A glycine leaves a gap among the side chains of one helix in FliT, a flagellar protein from Marinimicrobium. With a glutamate beside it and hydrophobic residues a turn away, it marked the site of a designed nanobody.

Target sequence: MTRDDDLLAPLNQLQAHIETLQALAETGRWDEFSALSEEREALLEKVNDGEFLIEVAKAGQEQAFRDQVADIQRLNDHITELAEATKSDIAAELKKQNHQDKAIKAYKP

Starting nanobody: QVQLQESGGGVVGPGGSLRLACAFSGRISSRSTIAWFRQTPGEERDFVAAIRLSDGKTSYGDFVEGRFTITRDNAKNTVNLQMNFLKPEDTADYYCAAFGPLGNLGGEIYWGQGTQVTVSS

This is the structural model for those sequences.
């Protein structure tokens, strides 16, 4: 039978994981970010599970679920913005290296 | 967008039968679960039955006691609830709902409008 303290545990686990990813993204620790990102997909599968969602509905906890999902979505959007900014910085650095390669002639990739 | 439309509610006598239908349309994944819940005034919603669209796995609320059967008709995009041996305590608004990977981040829960079932002599 469902235990009330555990009902939203999958969502709590996802939120804690995303908060860890946010901290890594904010400090530019993208190698650690990448290593942990695969766990996010497993946690997402748990919160998408129909049996889990039915238990949320049976317990009358839909609003709490939606409120927490909204919080997680804000975190996820922030991480996405940081990652896109980092990709732009990486692209700009590669463009600078290509320009220097032409001026100096060959060298490293 | 997910749309759910219930039908088949009505009035029957004790021991009678009704067949409810839930027509669903929009972006419903084969990994989604369609379920029936019921509600009487002043009560929380009560789980009746569910069917997972990917493999047809079913589950039922304890009060069903073998009297109801949930099935799907993939050709018509409907899920049906056959209700037999109806009792006065089965009187309620019956709601169809869709559960599962329907949105961006997490699972989605969509509810229909409900159809009234009344069991009276």
């Amino acid at each position: 039978m469902t235990r009330d303290d555990d009902l939203l545990a999958p969502l709590n686990q996802l939120q804690a994981h995303i908060e860890t990813l946010q901290a890594l993204a904010e400090t530019g620790r993208w190698d650690e970010f990448s290593a942990l990102s695969e766990e996010r997909e497993a946690l997402l599968e748990k919160v998408n599970d129909g049996e889990f969602l039915i238990e949320v509905a049976k317990a009358g906890q839909e609003q709490a679920f939606r409120d927490q999902v909204a919080d997680i979505q804000r975190l996820n959007d922030h991480i996405t913005e940081l990652a896109e900014a980092t990709k732009s910085d990486i692209a700009a650095e590669l463009k600078k290296q290509n320009h220097q390669d032409k001026a100096i002639k060959a060298y490293k990739p | 967008q997910v749309q759910l439309q219930e039908s088949g509610g009505g009035v029957v006598g004790p021991g009678g039968s009704l067949r409810l239908a839930c027509a669903f349309s929009g972006r419903i994944s084969s990994r989604s679960t369609i379920a029936w819940f019921r509600q009487t005034p002043g009560e929380e919603r009560d789980f009746v039955a569910a069917i997972r669209l990917s493999d047809g796995k079913t589950s039922y609320g304890d009060f069903v006691e073998g009297r109801f059967t949930i099935t799907r008709d993939n050709a018509k995009n409907t899920v049906n609830l056959q209700m037999n041996f109806l009792k006065p305590e089965d009187t309620a608004d019956y709601y169809c709902a869709a559960f599962g990977p329907l949105g961006n981040l997490g699972g989605e829960i969509y509810w229909g409008q409900g159809t009234q079932v009344t069991v009276s002599s």

Numbering is sequential along each chain, not by an antibody scheme, and residues are the binder's unless assigned to the target. All structures and binding effects came from computation rather than measurement.

Initially, Phe37, Phe47 and Phe99 covered the patch around target Ile54 and Ala57, while the third binding loop, CDR3, reached target Asn48 and Gln73. Each step altered the current lead, the best design so far.

## Step 1

Consider Arg31→Asn/Thr33→Val/Glu108→Ile, which was predicted to hurt binding greatly. Arg31 had made no steady contact, while Thr33 and Glu108 had only brushed the target. No reliable pose emerged, and such sparse contacts did not explain the loss.

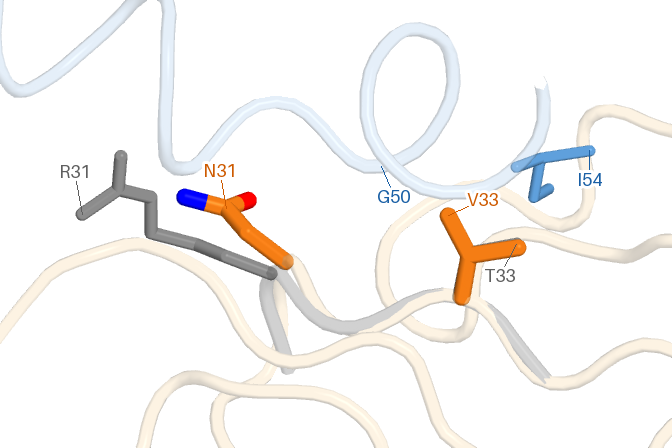
Arg31→Asn/Thr33→Val on the earlier pose near target Gly50 and Ile54, with old side chains gray, new ones orange and target residues blue. In every panel, a dashed line is a polar contact in that particular model; only those that persist from model to model count as bonds in the text.

## Step 2

Carrying Gly100→Val/Gly107→Leu/Ile109→His, the binder was predicted to be far weaker than the current lead. Gly107 and Ile109 had made backbone hydrogen bonds to target Asn48 and Arg66, respectively. The variant could not be placed confidently, perhaps because replacing two glycines restricted the loop.

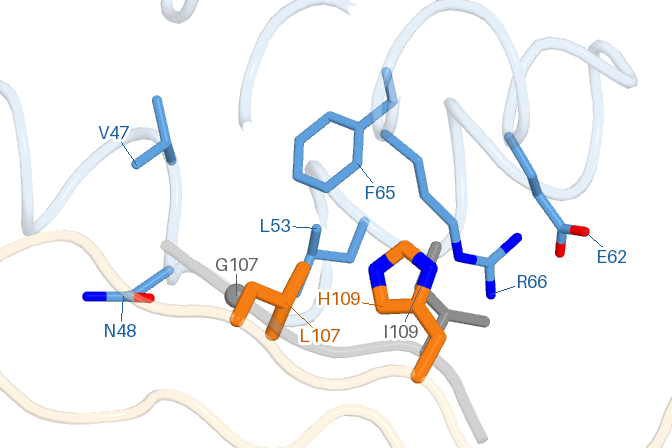
Gly107→Leu/Ile109→His on the earlier pose near target Asn48, Glu62 and Arg66.

## Step 3

For Phe99→Val/Pro101→Leu/Leu105→Tyr/Gly107→His, the computed outcome was much looser binding. Phe99 had rested against target Leu53, Ile54 and Ala57, a surface that valine might cover poorly. With four changes and an uncertain pose, however, no single cause stood out.

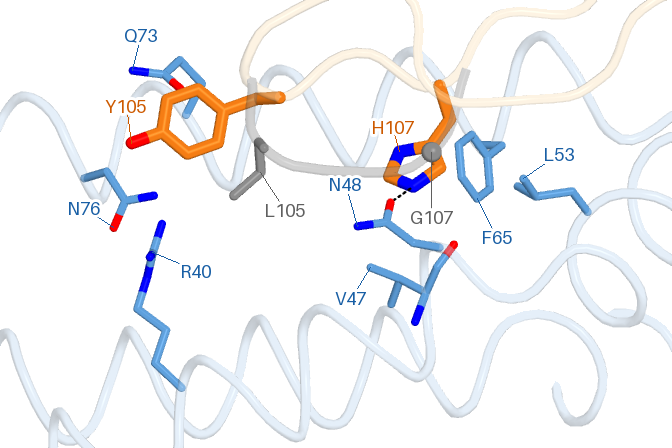
Leu105→Tyr/Gly107→His near target Asn48, Gln73 and Asn76.

## Step 4

Take Phe99→Tyr/Pro101→Gln/Gly106→Asp/Ile109→Ser, which was expected to weaken binding severely. Pro101 had leaned on target Asn48, and Ile109 on target Glu62. No dependable pose remained. Every change added polarity, which may have made the loop costlier to bury.

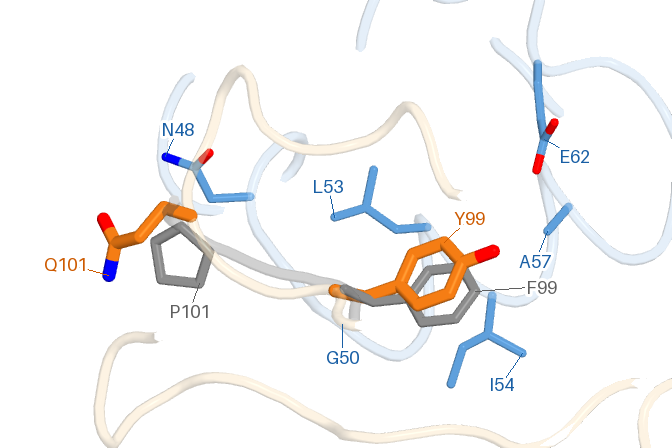
Phe99→Tyr/Pro101→Gln on the earlier pose near target Asn48, Leu53 and Ile54.

## Step 5

With Thr33→Ala/Lys57→Gly/Pro101→Ser, the binder was predicted to be stronger, and it became the current lead. Ala33 settled against target Gly50, which threonine had only grazed, while Ser101 eased away from target Asn48. Lys57's salt bridge to target Glu51 vanished, but Arg52 supplied one in the shifted pose. Target Gly50 also gained packing from Phe99 and a backbone hydrogen bond with Arg31, suggesting that smaller side chains allowed a closer approach.

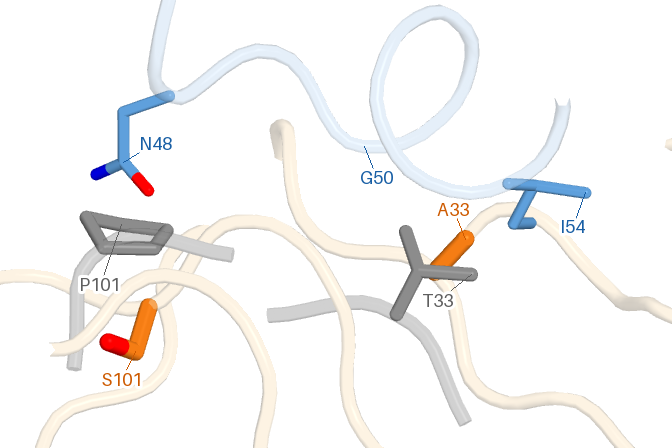
Thr33→Ala/Pro101→Ser near target Asn48, Gly50 and Ile54.

## Step 6

For Gly100→Tyr/Gly103→Arg/Leu105→Pro/Gly106→Asp, the prediction was far looser binding than the current lead. Leu105 had nestled among target Leu14, Leu44, Val69 and Ile72, with a backbone hydrogen bond to target Gln73. No convincing pose was found. Adding proline while removing three glycines may have distorted CDR3.

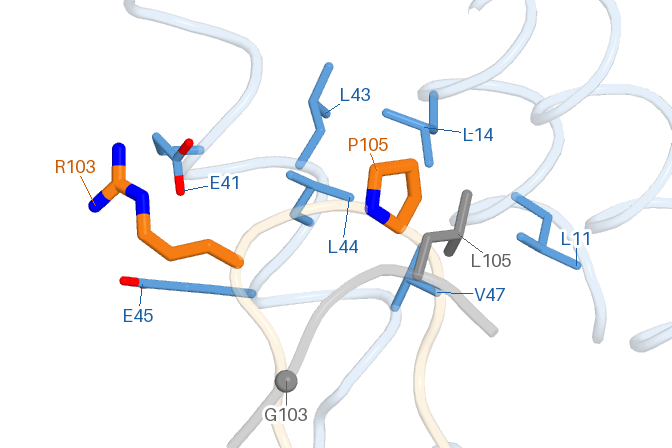
Gly103→Arg/Leu105→Pro on the earlier pose near target Leu14 and Leu44.

## Step 7

Consider Arg31→Asn/Ala33→Val/Gly106→Ile, which was predicted to hurt binding. Position 31 lost its backbone bond to target Gly50, although Val33 still packed there. As the pose moved, Ile106 met target Leu44 and Val69, but Leu105 lost both, along with target Leu14. The new packing apparently just displaced the old.

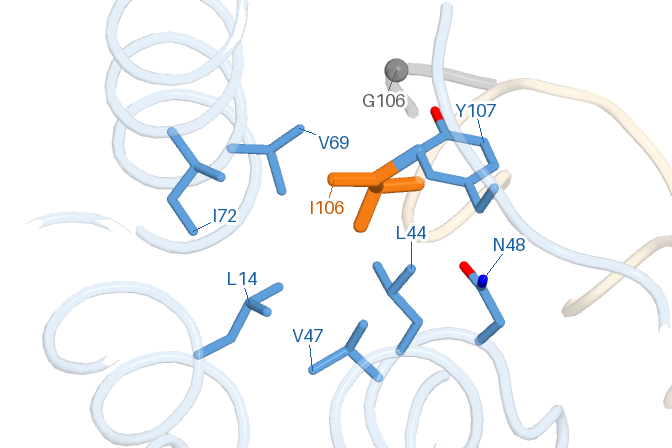
Gly106→Ile near target Leu44, Val47 and Val69, with the old binder on the new pose.

## Step 8

Carrying Arg31→Glu/Ser101→Asp/Leu102→Gln, the binder was modelled as far weaker. The bond from position 31 to target Gly50 disappeared, as did the light touch of position 101 on target Asn48, which position 102 still grazed. Two new carboxylates may have suited the acidic neighborhood of target Asp49 and Glu51 poorly.

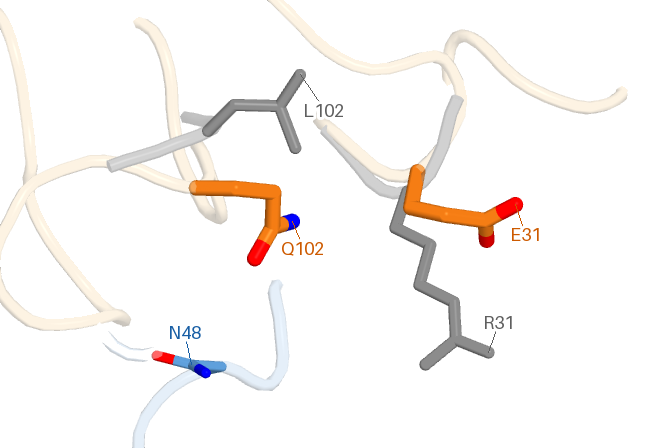
Arg31→Glu/Leu102→Gln with target Asn48, the old binder overlaid on the new pose.

## Step 9

For Arg31→Thr/Arg52→Phe/Phe99→Trp/Leu105→Tyr, the computed result was much looser binding. All four original residues had engaged the target, and the variant had no trustworthy pose. Phenylalanine could not reproduce Arg52's salt bridge to target Glu51, one plausible cost among several.

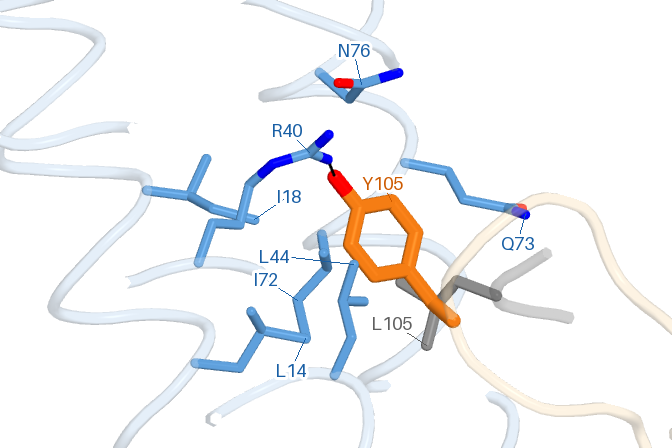
Leu105→Tyr near target Leu14, Leu44 and Ile72.

## Step 10

Take Ala33→Ser/Gly103→Ser/Ile109→Glu, which was expected to impair binding greatly. Both serines made less contact than their predecessors. Ile109 had packed against target Leu53 and Glu62, whereas glutamate formed a salt bridge with target Arg66 but lay near the like charge of target Glu62. Trp111 also lost its hydrogen bond to that residue, so the bridge probably came at too high a price.

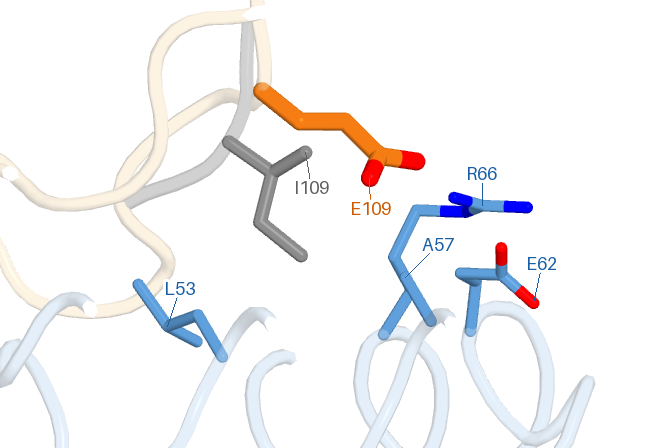
Ile109→Glu near target Leu53, Glu62 and Arg66.

## Step 11

With Ala33→Gly/Phe99→Asp/Leu102→Pro/Glu108→Lys, the binder was predicted to be far weaker. Glu108 had lain against target Leu53 and Phe65, and Phe99 across the adjoining hydrophobic patch. The new pose was unresolved, but burying aspartate on that patch would probably be costly.

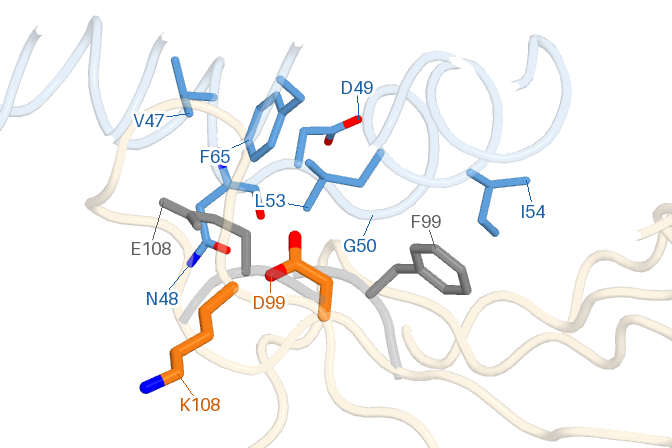
Phe99→Asp/Glu108→Lys on the earlier pose near target Leu53, Ile54 and Phe65.

## Step 12

For Arg31→Met/Ala33→Pro/Arg52→Leu, the modelled outcome was much looser binding. Pro33 and Leu52 both packed against target Gly50, but Arg31's backbone bond and Arg52's salt bridge were gone, and Phe99 slipped off target Gly50 and Ile54. Nonpolar contact seemed a poor substitute here.

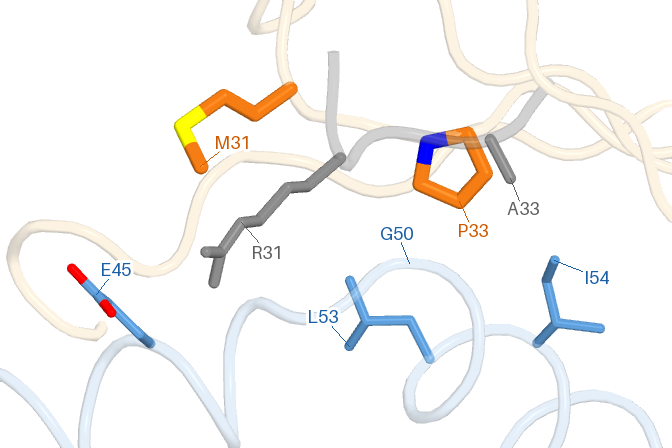
Arg31→Met/Ala33→Pro near target Gly50 and Ile54.

## Step 13

Consider Phe99→Trp/Leu102→Ile/Gly103→Ser/Glu108→Asn, which was predicted to hurt binding badly. Ile102 gained a backbone hydrogen bond to target Asn48, and Trp99 reached target Phe65. Yet position 99 left target Gly50, Ile54 and Ala57, and position 108 lost its packing. The larger ring may have fitted the patch less well.

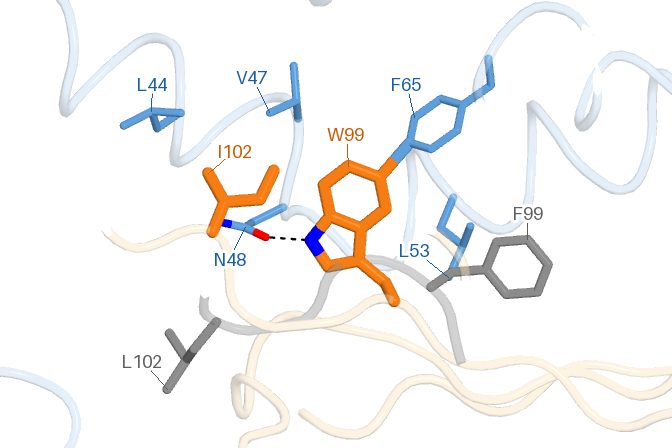
Phe99→Trp/Leu102→Ile near target Asn48, Leu53 and Phe65, with the old binder on the new pose.

## Step 14

Carrying Arg52→Asn/Phe99→Val/Gly100→Ser/Gly106→His, the binder was expected to be far weaker. The changes removed both the charge paired with target Glu51 and the ring covering target Ile54. Either could have mattered, but the pose was too uncertain to tell.

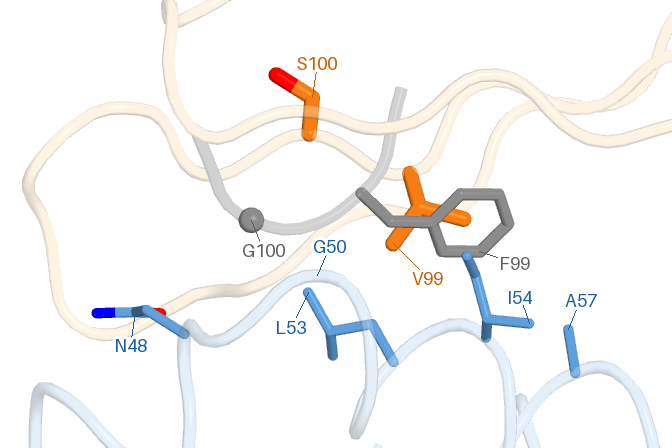
Phe99→Val/Gly100→Ser near target Gly50, Leu53 and Ile54.

## Step 15

For Ala35→Tyr/Arg52→Leu/Glu108→Tyr, the prediction was much looser binding. Ala35 had just reached target Ile54, so tyrosine may have crowded that spot, while leucine could not preserve the bridge to target Glu51. No reliable pose was available to check this.

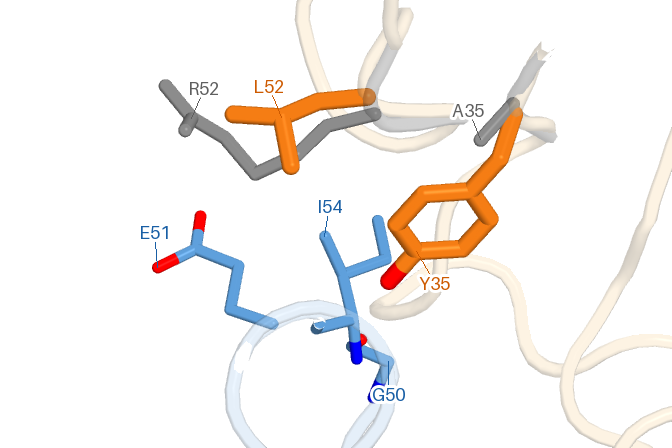
Ala35→Tyr/Arg52→Leu on the earlier pose near target Glu51 and Ile54.

## Step 16

Take Arg31→His/Gly100→Val/Leu105→Phe, which was computed to weaken binding sharply. Phe105 exchanged target Leu14 and Val69 for target Ile18 and Asn76, and Glu108 traded its packing for a salt bridge to target Arg66. Meanwhile, target Gly50 lost its bond to position 31 and its contact with Phe99, which may have outweighed any gains.

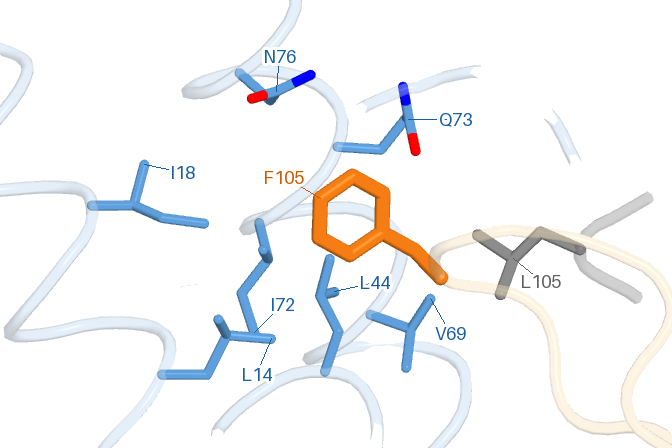
Leu105→Phe near target Ile18, Leu44 and Asn76, with the old binder on the new pose.

## Step 17

With Gly57→Arg/Ser101→Gly/Leu102→Gly/Leu105→Asn, the binder was predicted to be stronger, and it became the current lead. Arg57 joined Arg52 in pairing with target Glu51. Asn105 gave up leucine's hydrophobic contacts but hydrogen-bonded to target Asn76, as did Asn104 through a backbone bond. Gly101 gained a backbone bond with target Asn48, and Gly107 with target Val47 and Asn48, although Glu108 lost its packing. The new glycines may have let the loop settle into this arrangement, but no change was tested alone.

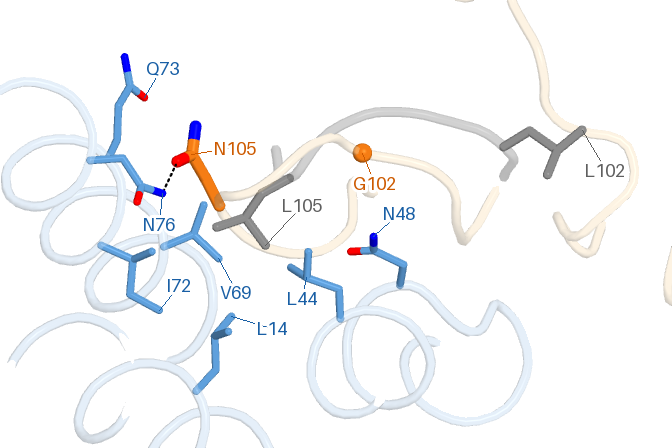
Leu102→Gly/Leu105→Asn near target Asn48, Gln73 and Asn76.

## What the predictions favored

The best design came from step 17 and was predicted to bind far better than the start, with moderate confidence in its interface. Its net changes were Thr33→Ala/Lys57→Arg/Pro101→Gly/Leu102→Gly/Leu105→Asn.

Final nanobody: QVQLQESGGGVVGPGGSLRLACAFSGRISSRSAIAWFRQTPGEERDFVAAIRLSDGRTSYGDFVEGRFTITRDNAKNTVNLQMNFLKPEDTADYYCAAFGGGGNNGGEIYWGQGTQVTVSS

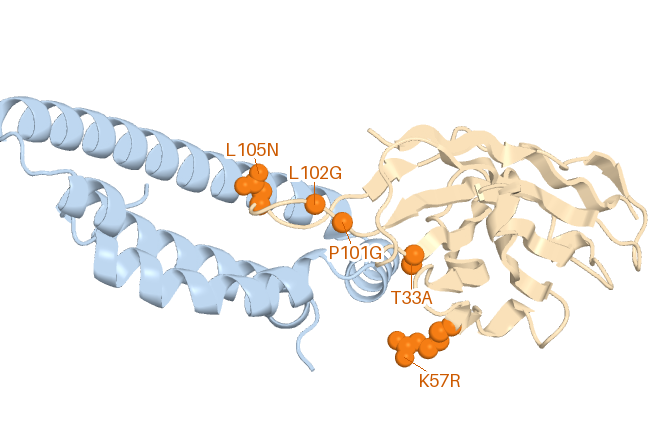
The final complex, with the target pale blue, the binder pale orange and side chains that differ from the start as orange spheres.

The predictions favored aromatic cover over target Leu53, Ile54, Ala57 and Lys58, supplied by Phe99 and the unvaried framework residues Phe37 and Phe47. Beside this patch, they favored a small alanine at 33 against target Gly50 and arginines at 52 and 57 facing target Glu51. In CDR3, glycines at 101, 103 and 107 offered backbone bonds around target Asn48, and asparagines at 104 and 105 reached target Asn76. Hydrophobic Ile109 and Trp111 held the edge at target Glu62.

Designs fared worse when they replaced Phe99 or Arg52, put side chains on CDR3 glycines, or added acids near the target's own. Aromatic residues at 105 also appeared only in losing variants. Because changes always came in groups, these preferences describe combinations more firmly than single residues.